A Helical Minibinder Against a DUF4065 Domain-Containing Protein

An arginine, offering both a positive charge and a long hydrocarbon stem, stood out among the nonpolar side chains at the binding site of the target, a DUF4065 domain-containing protein. A 64-residue minibinder lay across this site on two helices.

Target sequence: MIELASHIVDLSLEHKKYIYQLQLQKITYYTVLQGLKLNLIDKDTLKELYKYESGRFTPSRYGPRSEIIFLRYCVFGAERIFTNSFNNSYLRDMDFSHLNSIILPLLEEQTMDLCRKSMKNPIFEERFKDNKELSIEDIFELSEKYSDLK

Starting binder: NEELDVLRAMLADDRDNLAFYRRELAGARDPRSPAARPDRRRIGNLKHAIRLLKEAIAKVERAL

Nothing was measured in the laboratory: all structures and effects on binding were computed predictions. At the start, helix 1 of the binder reached from target K51, Y52 and S54 across I68, L71 and R72 to N87 and Y90. Helix 2 covered target F70, L71 and V75 and formed salt bridges with target E53 and E79. Each trial mutated the working design, meaning the best binder so far, and was compared with it.

Trial 1. A49E, in helix 2, was predicted to diminish binding sharply and was discarded. The alanine had only grazed target L71 and C74, and with glutamate the binder could not be placed reliably on the target. There was probably little room for a larger, charged group against this nonpolar patch.

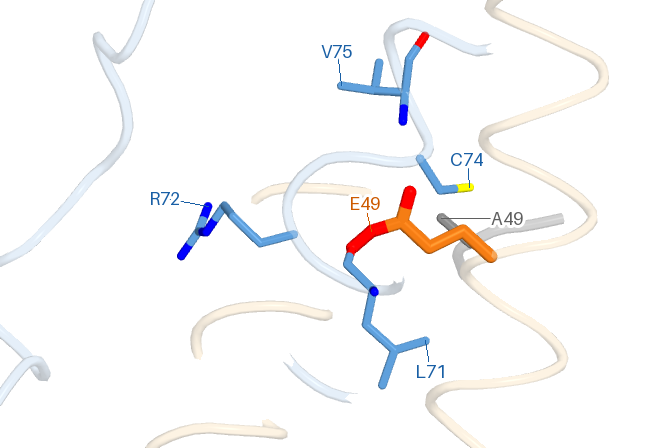
A49E, with the old side chain in gray, the new one in orange, and target L71, R72, C74 and V75 in blue. Here and below, any dashes link polar atoms that lie close in one sampled model; some don't hold up in repeat predictions, and the text doesn't count them.

Trial 2. A9M, in helix 1, scored about level with the working design and was not kept. Methionine rested against target Y90, as alanine had. Binder M10 also reached that ring, while binder D13 lost its hydrogen bond to the backbone of target N87. The extra bulk brought no evident net benefit.

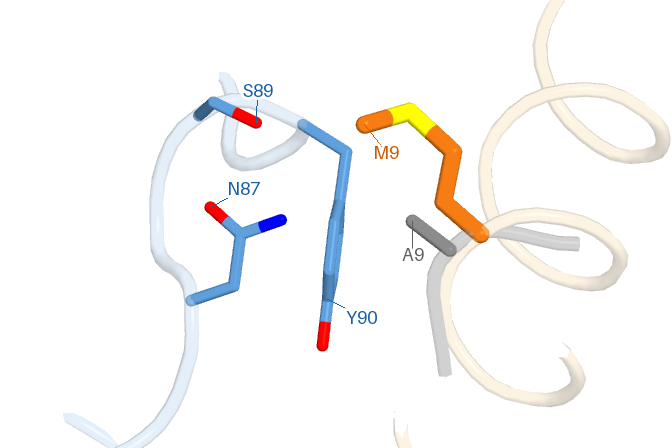
A9M beside target N87, S89 and Y90.

Trial 3. L53P, in helix 2, scored below the working design. Leucine had leaned on target L71, whereas the proline variant adopted a different pose, in which residue 53 merely brushed target A78. Proline lacks the amide hydrogen that a helix uses for hydrogen bonding, so it may have distorted the backbone as well as removing a nonpolar contact.

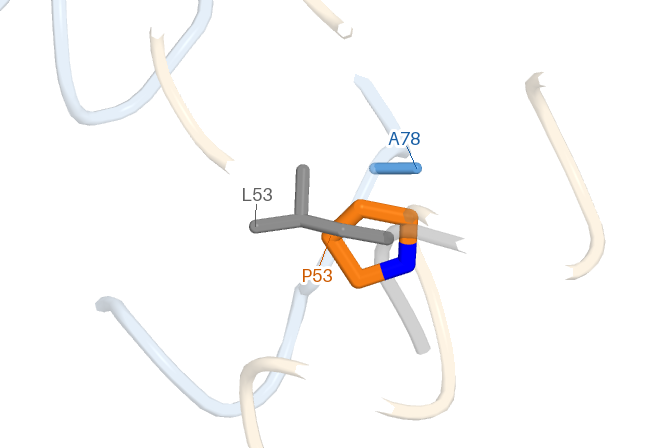
L53P near target A78, with the old binder superimposed on the new pose.

Trial 4. The charge reversal E3K, early in helix 1, scored far below the working design. Glutamate had hydrogen-bonded to the backbone of target E53 and S54 and to the S54 side chain. Lysine kept only the packing against target Y52. Binder V6, L7 and K59 also lost their respective contacts with target Y52, I68 and E53. The carboxylate apparently anchored this end of the interface by accepting hydrogen bonds, which a lysine side chain cannot do.

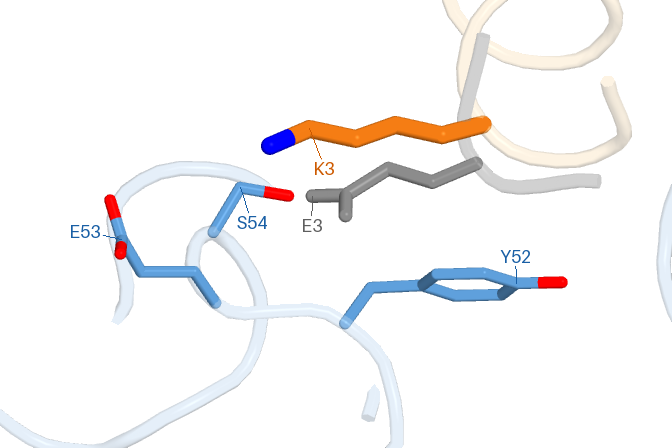
E3K with target Y52, E53 and S54.

Trial 5. L46P, in helix 2, was predicted to diminish binding. Leucine had packed against target V75, but proline found no lasting partner. Binder M10 traded target L71 for I2, and the salt bridge from binder R42 to target E79 disappeared. Lost packing and a strained helix were both plausible causes.

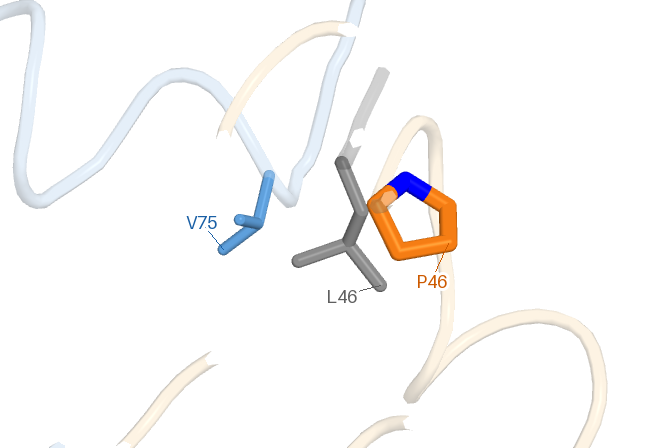
L46P next to target V75.

Trial 6. A9G was predicted to boost binding and entered the working design. Glycine made only faint contact with target Y90, but binder M10 now packed against the ring; binder R42 lost its bridge to target E79. Glycine usually destabilizes a helix, and M10 had gained the same contact in trial 2 without benefit, so the contacts left the improvement unexplained.

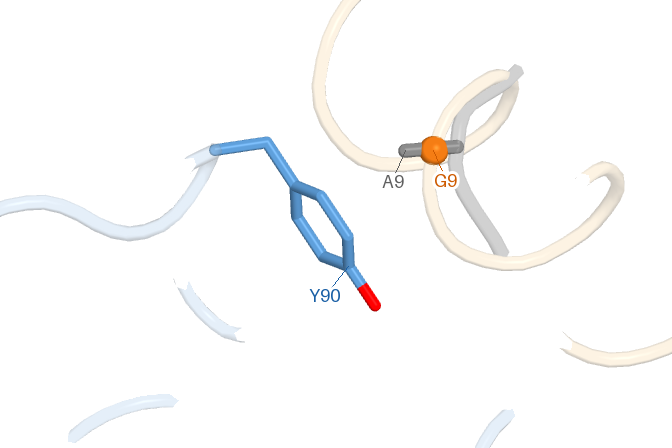
A9G next to target Y90.

Trial 7. G9Q left predicted binding essentially unchanged, and glycine stayed. Glutamine restored direct packing against target Y90, and binder E3 gained contact with target E53. Meanwhile binder L7 left target I68, and binder D13 lost its polar links to target R72 and N87. These gains and losses may have cancelled.

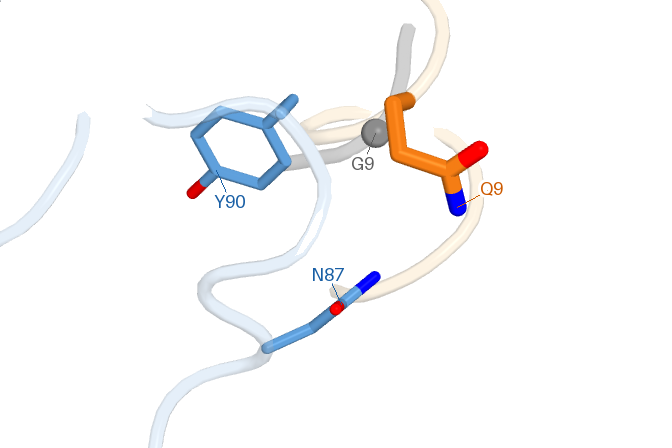
G9Q with target N87 and Y90.

Trial 8. With D14E in helix 1, the binder scored below the working design. Aspartate had formed a salt bridge with target R72, whereas glutamate only skimmed target L71 and R72. The charge was the same, so one extra methylene probably put the carboxylate out of position. The return of the bridge from binder R42 to target E79 did not compensate.

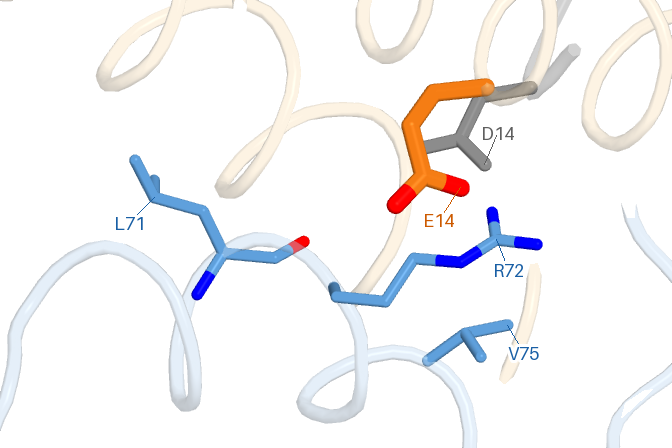
D14E beside target L71, R72 and V75.

Trial 9. L53F was predicted to diminish binding. Phenylalanine still met target L71, but binder M10 lost contact with that leucine, suggesting that the rigid ring disturbed packing shared by the two helices. Added contacts from binder E3 to target E53 and from binder R42 to target E79 were not enough to offset this.

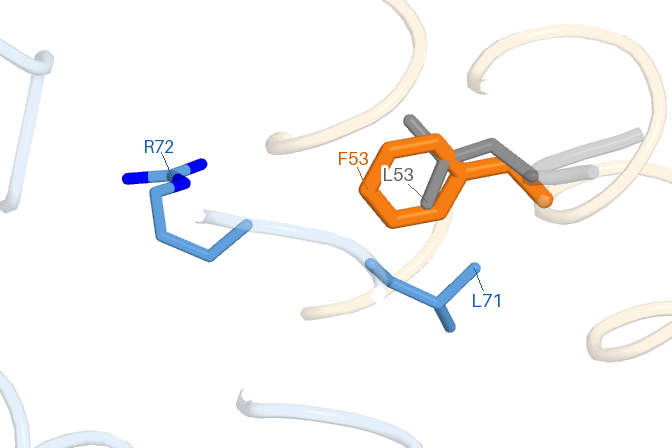
L53F with target L71 and R72.

Trial 10. M10L, in helix 1, scored below the working design. Methionine had spanned target I68, L71, R72 and Y90. Leucine kept the last two and added target I2, but gave up I68 and L71. Binder D13 lost its salt bridge to target R72, although binder R42 regained target E79. The shorter, branched side chain seemed unable to reach across this broad patch.

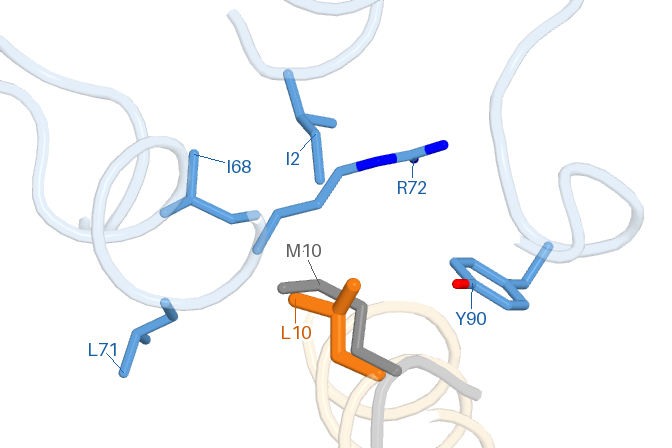
M10L among target I2, I68, L71, R72 and Y90.

Trial 11. L46Y scored above the working design and was carried forward. Tyrosine lay against target V75, as leucine had, while binder M10 shifted from target L71 to I2. The flat ring may have covered the valine better, though the contacts alone did not establish a cause.

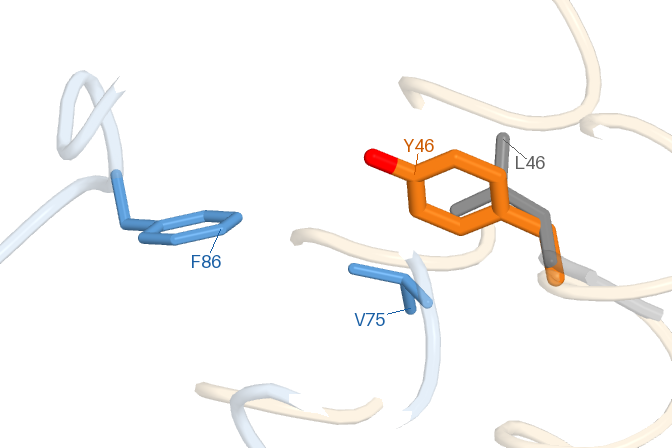
L46Y with target V75 and F86.

Trial 12. N45D, in helix 2, was predicted to diminish binding. Both side chains packed against target V75, but only asparagine hydrogen-bonded to its backbone. Binder D13 also lost its packing against target N87. An amide can donate a hydrogen bond to a backbone carbonyl and a carboxylate cannot, which likely accounted for the difference.

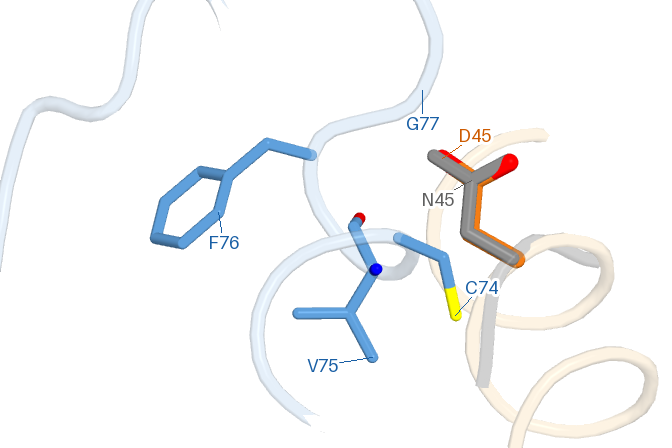
N45D beside target C74, V75, F76 and G77.

Trial 13. V6I, D13I and D14W in helix 1, combined with R41N in helix 2, scored below the working design. Binder I6 kept valine's contacts with target Y52 and Y90. Binder I13 still touched target N87 and Y90, but lost the hydrogen bonds to both and the salt bridge to target R72. Binder W14 exchanged its own bridge to that arginine for packing against target R72, V75 and F86 and a hydrogen bond to the L71 backbone. R41N removed a bridge to target E79, and binder M10 moved from target I2 and I68 to L71. The lost polar pairings may have outweighed the new packing, but no single mutation could be blamed.

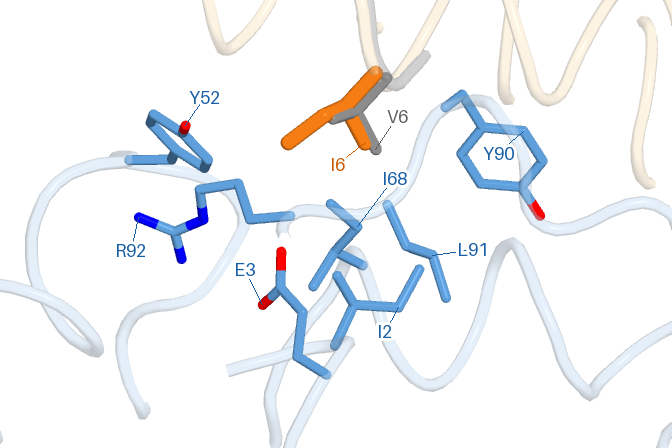
V6I with surrounding target residues, including Y52, I68, Y90 and L91.

Trial 14. M10F, D16E and E24S in helix 1, together with P38L in helix 2, were predicted to boost binding, and all four were kept. Phenylalanine retained target I2, I68 and R72 and exchanged Y90 for L71. Binder positions 16 and 24 had no persistent target contact before or after, and binder L38 came only into glancing contact with target E79. Binder R42 regained its bridge to that glutamate, while binder L7 left target I68. A better fit of the aromatic ring was a plausible reason, but no mutation was tested alone, and replacing a proline might also have steadied helix 2.

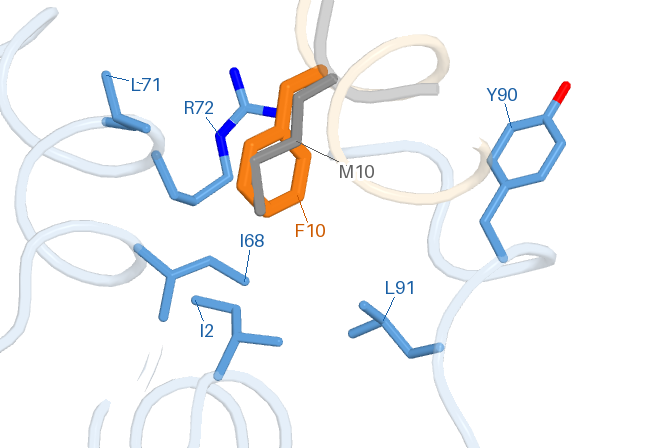
M10F among target I2, I68, L71, R72, Y90 and L91.

Trial 15. L53M scored below the working design. Methionine preserved the contact with target L71, but binder F10 lost that leucine and picked up target L91, while binder L7 returned to target I68. As in trial 9, replacing L53 seemed to unsettle the packing of residue 10. Losing that L71 contact could not be the whole explanation, since it had also accompanied the gain in trial 11.

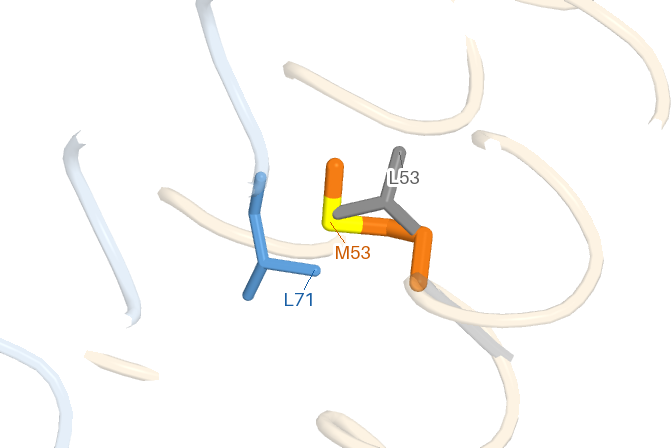
L53M next to target L71.

Trial 16. D14Y was predicted to diminish binding. Tyrosine packed against target R72 and V75 and hydrogen-bonded to the backbone of L71 and R72, but the salt bridge was gone. Binder F10 lost target L71, and binder L7 gained target I68. Taken with trial 8, this suggested that a well-placed charge mattered more here than added surface.

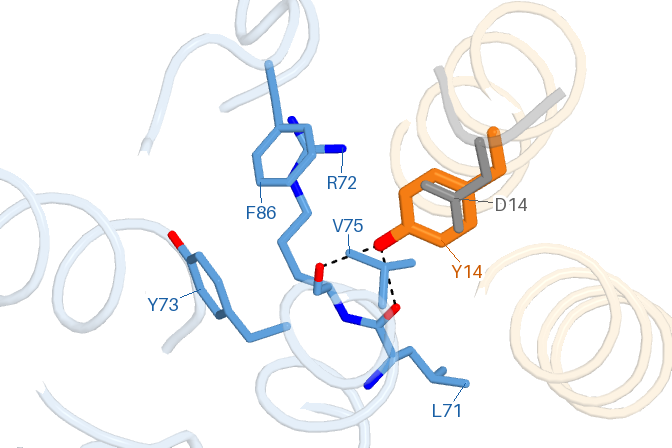
D14Y beside target L71, R72, Y73, V75 and F86.

Trial 17. L52K, in helix 2, made no appreciable difference to predicted binding, and leucine was retained. Both residues lay against target F70. Lysine's hydrocarbon stem presumably stood in for leucine while its charged tip remained in water.

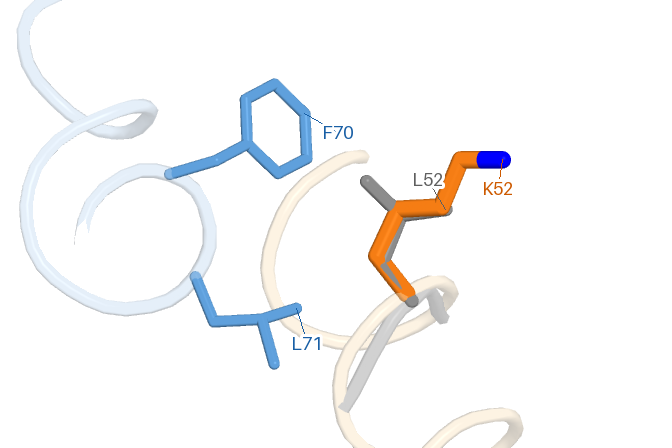
L52K with target F70 and L71.

The best design was the one reached in trial 14, carrying A9G, M10F, D16E, E24S, P38L and L46Y. It scored far above the starting binder, and its interface was predicted with confidence.

Final binder: NEELDVLRGFLADDRENLAFYRRSLAGARDPRSPAARLDRRRIGNYKHAIRLLKEAIAKVERAL

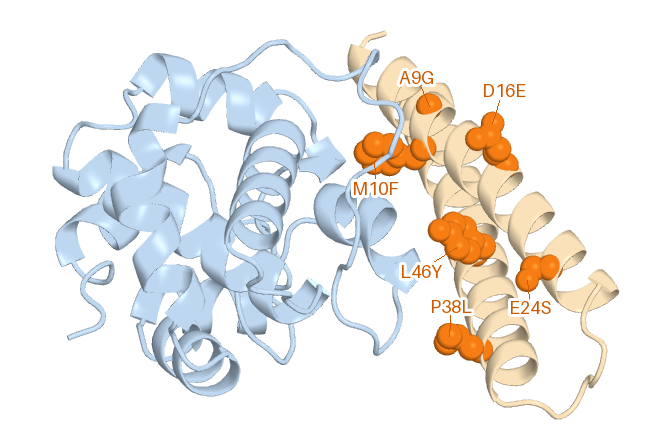
The final complex, with the target in pale blue, the binder in pale orange, and side chains that differ from the start as orange spheres.

On helix 1, the predictions favored a nonpolar center flanked by acidic side chains. At one end, binder E3 hydrogen-bonded to target S54, and binder E2 paired with target K51. At the other, the short aspartates D13 and D14 held target R72. Between them, binder V6 met target Y52, Y90 and L91, and position 10 called for a nonpolar side chain with enough reach for target I68 and L71. Methionine scored above leucine there, and phenylalanine belonged to the best combination. Position 9 was permissive, with glycine above alanine and glutamine about equal to glycine.

On helix 2, the predictions favored a hydrogen-bond donor, asparagine, at position 45 and tyrosine at 46, both against target V75, and leucine at 53 against target L71. Position 52 accepted leucine or lysine beside target F70, and the bridge from binder R42 to target E79 came and went without tracking the outcome. The changes to avoid were a positive charge at 3, acidic residues at 45 or 49, longer or bulkier replacements for D14, phenylalanine or methionine at 53, and proline at 46 or 53.